The target is a barstar (barnase inhibitor) domain-containing protein from Streptococcus.

Target sequence: MKNKIHYITKLELQDLLPFSGFVAIFDGKQIQNKEELFRFLEKTAGLPNANNWSSIMDWLTDLSWLKAEEYTFIFENYDGFLKDDLTSKDLFLEILEEDVLPWWESDVEKHVVGGKVKSFQVYIVENSKMEKNFMELP

Starting minibinder: QKEPFAFFRLLRRLKFSDPDAYNRILGSNKEIFKPLLAEHADDPELRRFFEKLESSDEPLTFDEVLQIRHALRKAARQ

Here is the predicted structure of the unmutated complex.
């Protein structure tokens, strides 16, 4: 399975349990701004420091301290996630999709001696059926 | 749209393969970003970064580069 961001329902998440390896659950009721996200990453994923987006990207492309063969990020209550900082919400998801996921899917074995490709999956759990954002388009 | 995102892909690759080149490009990034930002002067977010480049001798930080990438991708979706 390719590394990607999946938009799923709670029922679909239940069908995927249990996940192996490292799992982090980002609760949108608890993570409402950038500072809370950075503290969460330090506490839950063990990032040595989360001071700016550069450090977050560096650490999420390392993760060696977790000693895991695969990674899963699950976003629950997504409407509340970073609701006080929507620019950071979009940027964090862009960093995952454009930088972190491709790194673990292929780039790591090209640039790190002994580097191993690993599964890194992101699940965004929707509370109800999702309307496609056609109203933002036409 | 064809060249702005090639630059960001290059930066990502350099970070791991040639960190000294990466740091030099970040240290001198004004001349790289001015023309990109000038093309989007009607976008308030990108205009803010352009005004910062015009008013300061300091290079953009990598965080600012990521924010510019995000804003350019958002603008290009039209």
């Amino acid at each position: 399975m390719k590394n990607k961001i999946h938009y799923i329902t709670k029922l679909e998440l239940q069908d995927l349990l249990p996940f192996s390896g490292f799992v982090a659950i980002f609760d949108g009721k608890q993570i409402q701004n950038k500072e809370e996200l950075f503290r969460f990453l330090e506490k839950t994923a063990g990032l040595p420091n989360a001071n700016n987006w550069s450090s977050i990207m560096d650490w999420l492309t390392d993760l060696s301290w977790l000693k895991a063969e695969e990674y899963t990020f699950i976003f629950e209550n997504y409407d509340g996630f970073l609701k006080d900082d929507l620019t950071s919400k979009d940027l964090f998801l862009e960093i995952l999709e454009e930088d972190v996921l491709p790194w673990w899917e292929s780039d790591v074995e090209k640039h790190v001696v002994g580097g191993k490709v690993k599964s890194f999956q992101v699940y965004i759990v929707e509370n109800s059926k999702m309307e496609k954002n056609f109203m933002e388009l036409p | 749209q064809k060249e702005p995102f090639a630059f960001f892909r290059l930066l990502r690759r350099l970070k791991f393969s040639d960190p000294d080149a990466y740091n030099r490009i970040l240290g001198s990034n004004k001349e790289i970003f001015k023309p990109l930002l000038a093309e989007h002067a009607d976008d308030p977010e990108l205009r803010r970064f352009f005004e910062k480049l015009e008013s300061s001798d300091e290079p953009l930080t990598f965080d600012e580069v990521l924010q510019i990438r995000h804003a350019l991708r958002k603008a290009a979706r039209q």

Every structure and change in binding described here is a computational prediction, not a measurement.

## Design 1

The predicted consequence of R12E, K15Q and L66E is weaker binding than the starting design, our first parent. Originally, R12 and K15 form salt bridges with the target's D107 and D58, while L66 rests against its W53 and M57. The variant has no reliable pose. Trading positive and greasy side chains for acidic or neutral polar ones probably suits this acid-rich surface poorly.

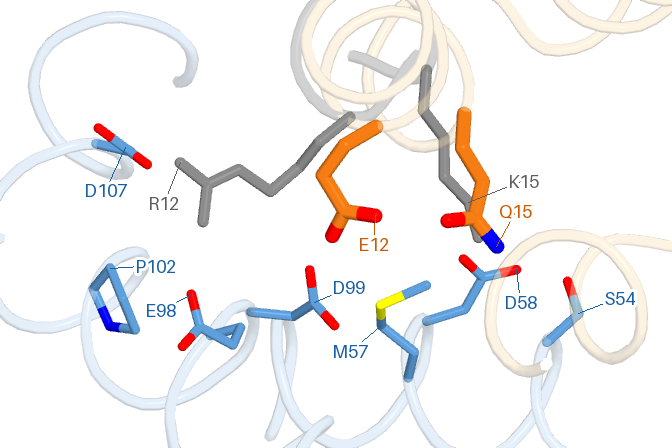
R12E and K15Q overlaid on the parent's pose near target D58, D99 and D107, with old side chains gray, new ones orange and target residues blue. The close-ups each come from a single predicted structure, whose polar contacts are dashed; only those that persist from model to model count as bonds in the text.

## Design 2

In the F62M, Q67D, R73V variant, the modelled bond with the target is weaker than in the parent, and no dependable pose emerges. In the parent's helix 4, F62 lies against the target's S54 and M57, Q67 grazes its L91, and R73 pairs with its E98. Valine cannot make that salt bridge, though any of the mutations could be responsible.

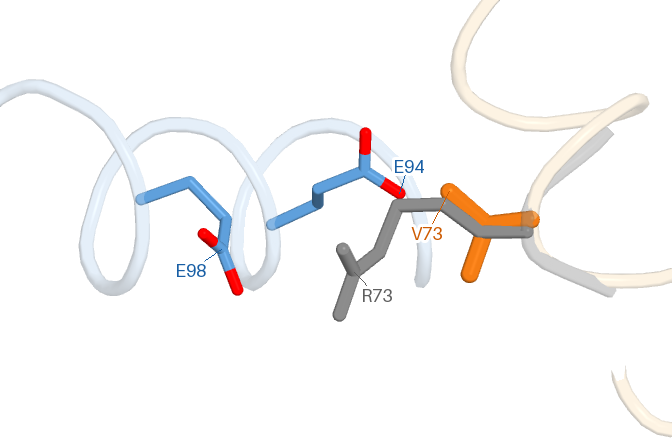
R73V overlaid on the parent's pose beside target E94 and E98.

## Design 3

The F16R, S17T, A75I variant is predicted to bind better and becomes the parent. In helix 1, F16 touches only the target's W103. Arginine keeps that contact, reaches D62 and hydrogen-bonds to the backbone of T61, so it appears to suit a spot that is both aromatic and polar. T17 sits more snugly than serine against the target's H111, while position 75 makes no lasting contact. The credit can't be divided among them.

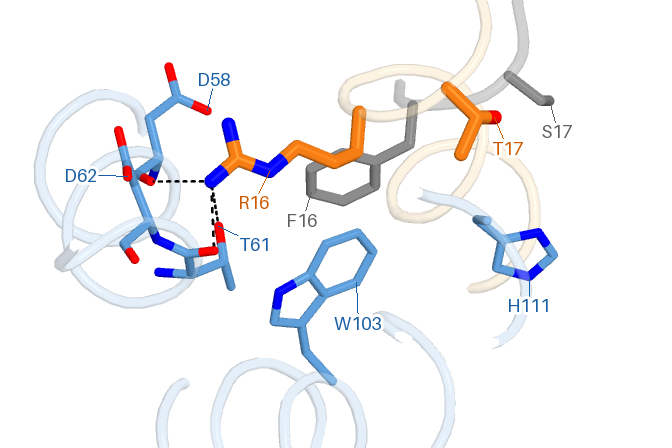
F16R and S17T with target T61, D62, W103 and H111.

## Design 4

After S28H, A41P and Q67E, the binder is expected to gain affinity, and all three mutations carry forward. Position 28 in helix 2 and position 41 in a loop stay clear of the target, and both residue 67 and the binder's H70 lose touch with the target's L91. The contacts don't explain the gain.

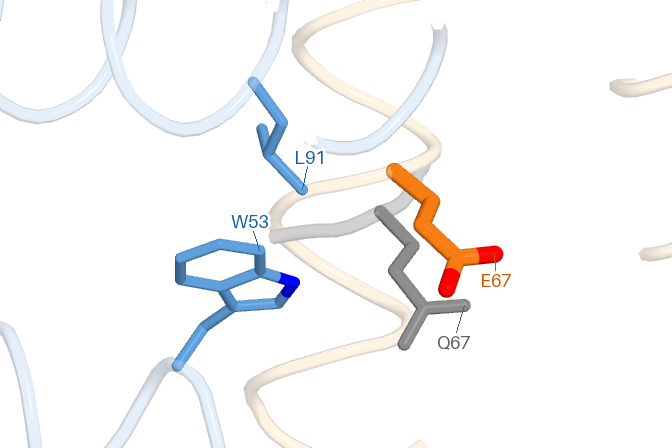
Q67E near target W53 and L91.

## Design 5

R13S, L66V and R69Y together result in much weaker predicted binding, with no trustworthy pose. In the parent, R13 leans on the target's H111, L66 covers its W53, M57 and I95, and R69 forms salt bridges with its E94 and D99. Valine has less reach than leucine and tyrosine lacks arginine's charge, so both hydrophobic packing and charge pairing may suffer.

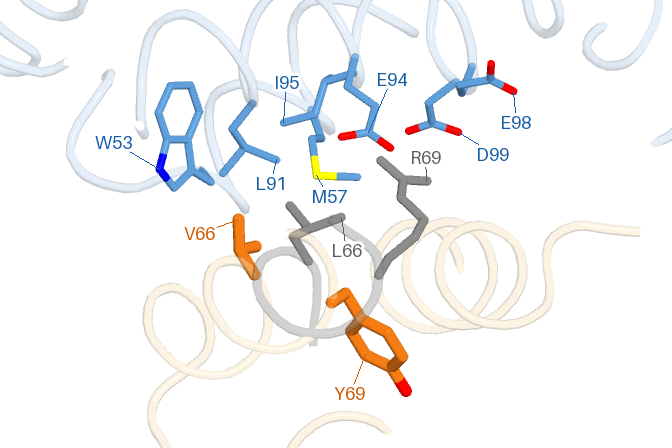
L66V and R69Y among target W53, M57, E94, I95 and D99.

## Design 6

With K15H and L66I, the computed bond with the target is weaker than the parent's. Histidine replaces lysine's salt bridge to the target's D58 with a hydrogen bond and lets go of S54. Isoleucine keeps leucine's partners and adds the target's L91, while the binder's R12 loses its hydrogen bond to the target's E98 backbone. Either mutation could account for the loss.

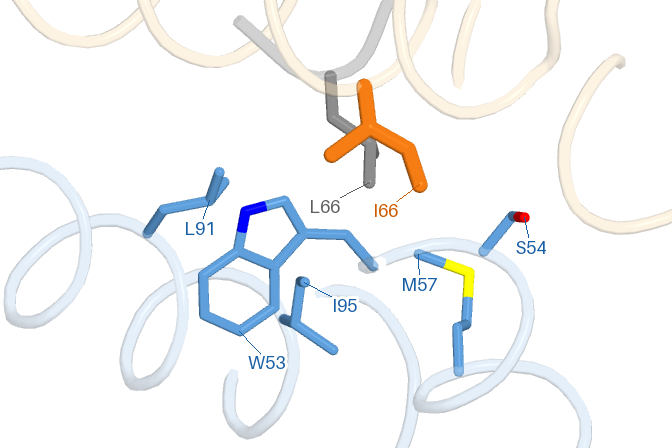
L66I among target W53, M57, L91 and I95.

## Design 7

The R13F variant is predicted to bind far worse. Phenylalanine lies against the target's H111 just as arginine does. Nearby, the binder's R12 loses its hydrogen bond to the target's E98 backbone, and R16 gains one to the D58 backbone. These shifts hardly explain so large a drop, but this acidic target may favor a positive charge at position 13.

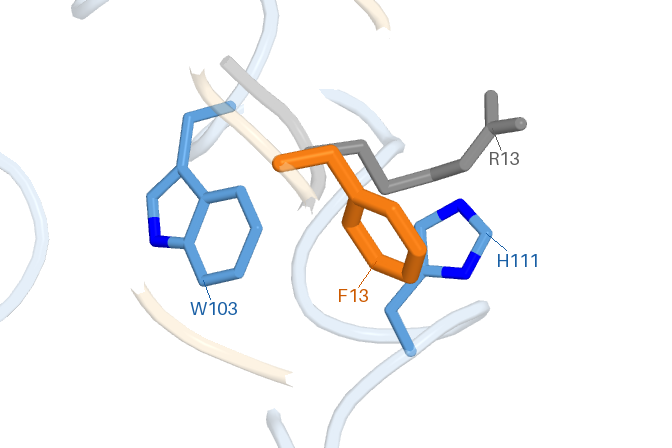
R13F beside target W103 and H111.

## Design 8

After I32Q and F62Y, the model shows a large loss in affinity. Tyrosine meets the target's S54 and M57, as phenylalanine does, and position 32 in helix 2 makes no stable contact either way. The contacts offer no explanation. The new hydroxyl may sit poorly near methionine, or glutamine may disturb the binder's own packing.

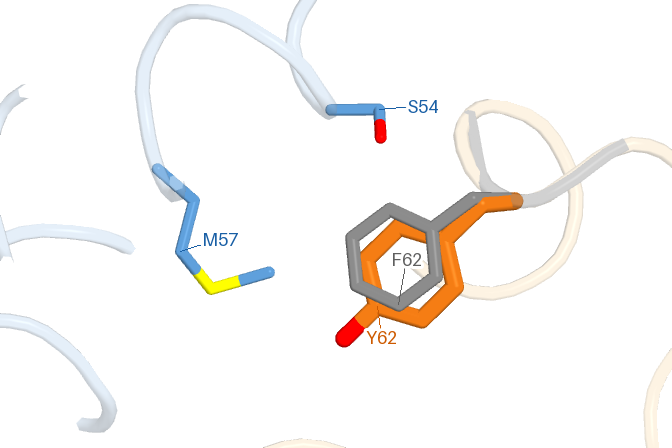
F62Y against target S54 and M57.

## Design 9

The computed consequence of K15R, R16F and T17S is greatly weakened binding. R15 preserves lysine's links to the target's S54 and D58. F16 still touches the target's T61 and W103, but gives up hydrogen bonding to T61 and contact with D62. S17 loses the target's W103 and only brushes H111. The reversions at 16 and 17 are the likelier culprits, consistent with design 3.

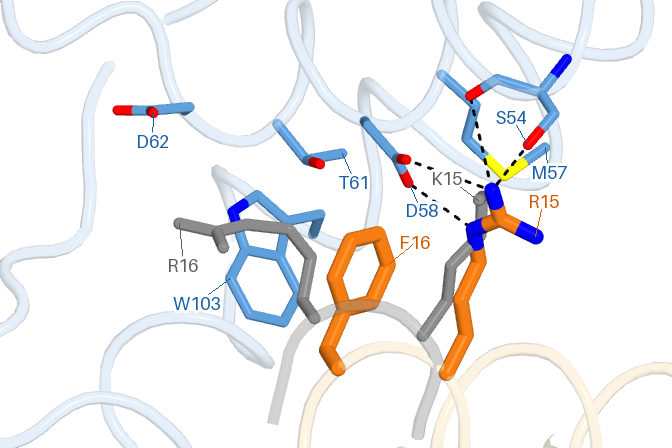
R16F and K15R with target S54, D58, T61, D62 and W103.

## Design 10

In the K15R, F50K variant, the predicted bond with the target is stronger, making this the new parent. R15 keeps the salt bridge to the target's D58 but leaves S54, which gains a hydrogen bond from the binder's D63. Position 50, in helix 3, stays off the interface, although its added positive charge could help at a distance. Neither mutation is isolated, but K15R alone now seems unlikely to explain design 9.

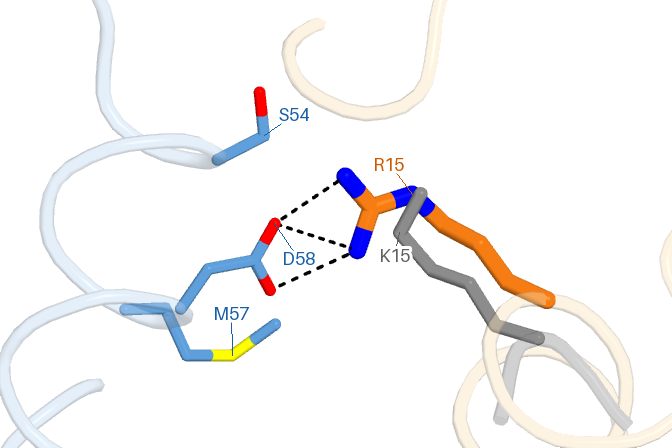
K15R near target S54, M57 and D58, with the old binder overlaid on the new pose.

## Design 11

The L66I variant binds worse in the model. Leucine in this parent touches only the target's W53, while isoleucine also reaches S54, M57 and L91. However, the binder's D63 and R73 lose packing against the target's W53 and E98, respectively. Isoleucine branches close to the backbone, which may unsettle helix 4 despite the broader contact.

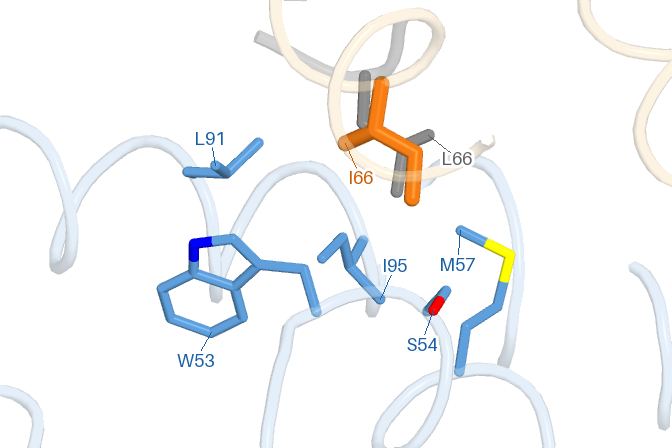
L66I with target W53, S54, M57 and L91.

## Design 12

After R15H, E51D and V65A, predicted affinity is about level with the parent, which stays. H15 rests against the target's D58 and hydrogen-bonds to it in place of the salt bridge. Positions 51 and 65 have no persistent target contact before or after. A polar partner for D58 may be enough, though shifts elsewhere, such as the binder's F5 meeting the target's E98, could mask a cost.

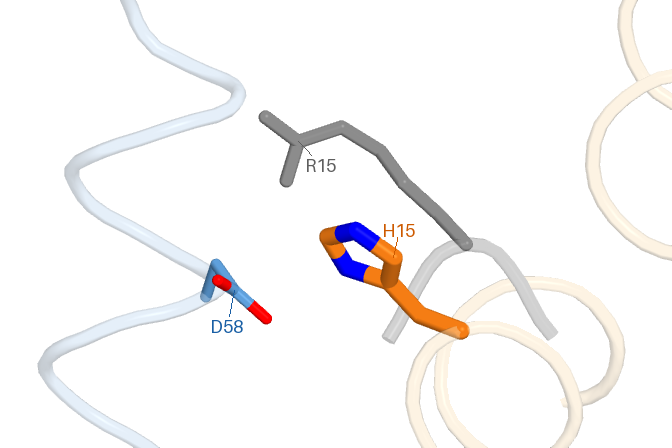
R15H beside target D58, with the old binder overlaid on the new pose.

## Design 13

R12V strengthens predicted binding and carries forward. Arginine touches the target's M57, pairs with D99 and hydrogen-bonds to the E98 backbone, whereas valine keeps only M57. Meanwhile, the binder's R15, T17 and L66 regain contact with the target's S54, H111 and M57, respectively. A compact hydrophobic side chain may let its neighbors settle better, outweighing the lost salt bridge.

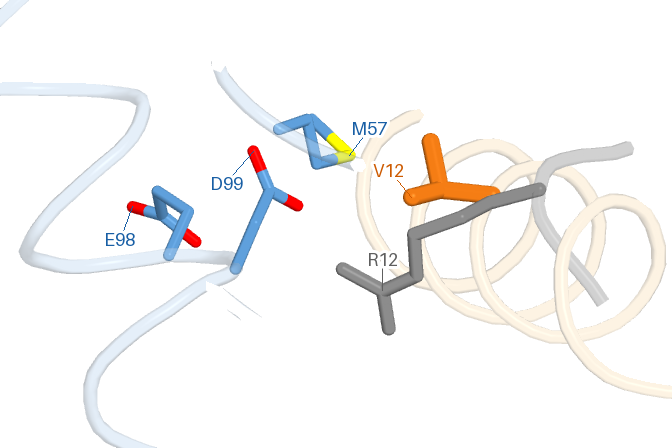
R12V with target M57, E98 and D99.

## Design 14

In the R13F, F62A variant, the modelled bond with the target is weaker. R13 in this parent forms a salt bridge with the target's D107, which phenylalanine gives up while staying on H111. Alanine loses F62's contact with the target's M57 and scarcely reaches S54. Both mutations plausibly hurt, and the result agrees with design 7.

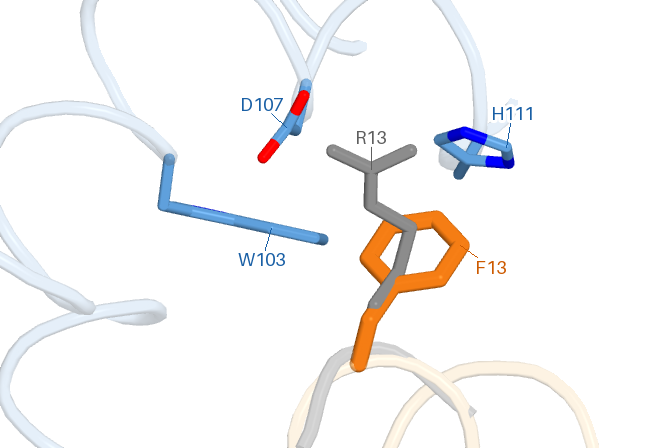
R13F near target W103, D107 and H111.

## Design 15

The Q1M, L36A, L66I variant is expected to bind worse. Position 1 at the chain's tip and position 36 in helix 2 have no regular target contact, and isoleucine meets the target's M57 and I95 just as leucine does. The contacts leave the loss unexplained, but it echoes L66I alone in design 11.

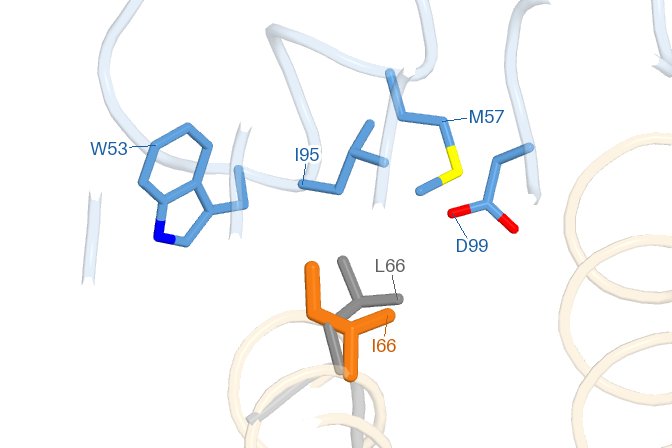
L66I near target W53, M57 and I95.

## Design 16

After R13M, L66E and R73K, the binder shows a steep predicted loss in affinity and no credible pose. Methionine cannot keep R13's salt bridge with the target's D107, and glutamate puts a charge where L66 meets the target's hydrophobic M57 and I95. Lysine could still pair with the target's E98, so R73K looks the mildest of the three.

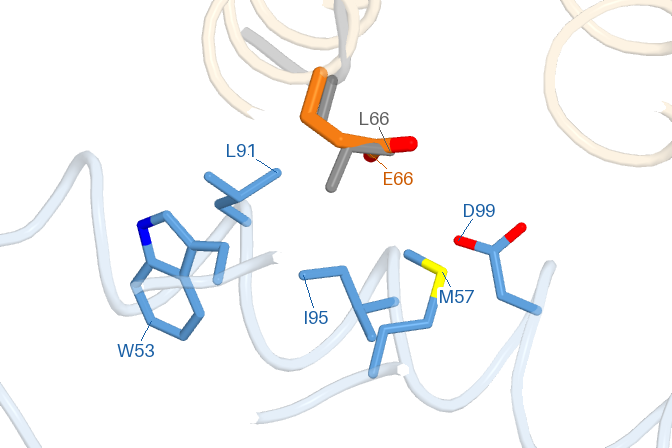
L66E among target W53, M57, I95 and D99.

## Design 17

The predicted consequence of R77K is essentially unchanged binding, and the parent stays. Near the end of helix 4, neither side chain holds a contact with the target, and the charge is conserved.

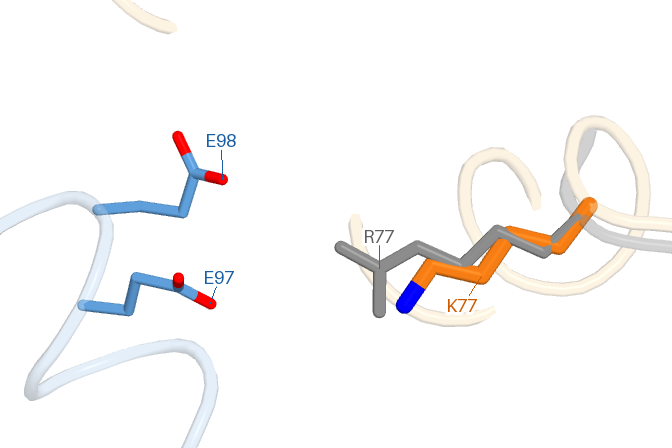
R77K near target E97 and E98.

## What the target wants

Design 13 is the best overall, with a confidently modelled interface and far better predicted binding than the start. It carries R12V, K15R, F16R, S17T, S28H, A41P, F50K, Q67E and A75I.

Final sequence: QKEPFAFFRLLVRLRRTDPDAYNRILGHNKEIFKPLLAEHPDDPELRRFKEKLESSDEPLTFDEVLEIRHALRKIARQ

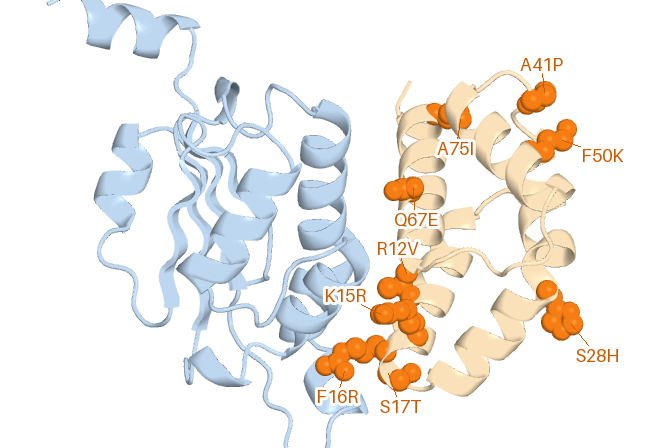
The final complex, with the target pale blue, the binder pale orange and side chains that differ from the start as orange spheres.

The predictions favor a hydrophobic center ringed by positive and polar side chains. In the center, the binder's V12, F62 and L66 all meet the target's M57, with L66 also reaching I95. Position 12 does better with valine than arginine.

Around them, the binder's R13 pairs with the target's D107, R15 with D58, R69 with E94 and D99, and R73 with E98. Arginine at 13 is the best supported, while 15 can tolerate histidine. The binder's R16 suits the target's T61 and W103, and T17 rests on its H111. The binder's D63 and H70, never mutated, hydrogen-bond to the target's W53–S54 backbone and E94, respectively.

The predictions argue against phenylalanine at 13 and isoleucine at 66, each unfavorable on its own. Other replacements at 66, changes at 62 and loss of charge at 69 or 73 also fare poorly, though only in combination with other mutations.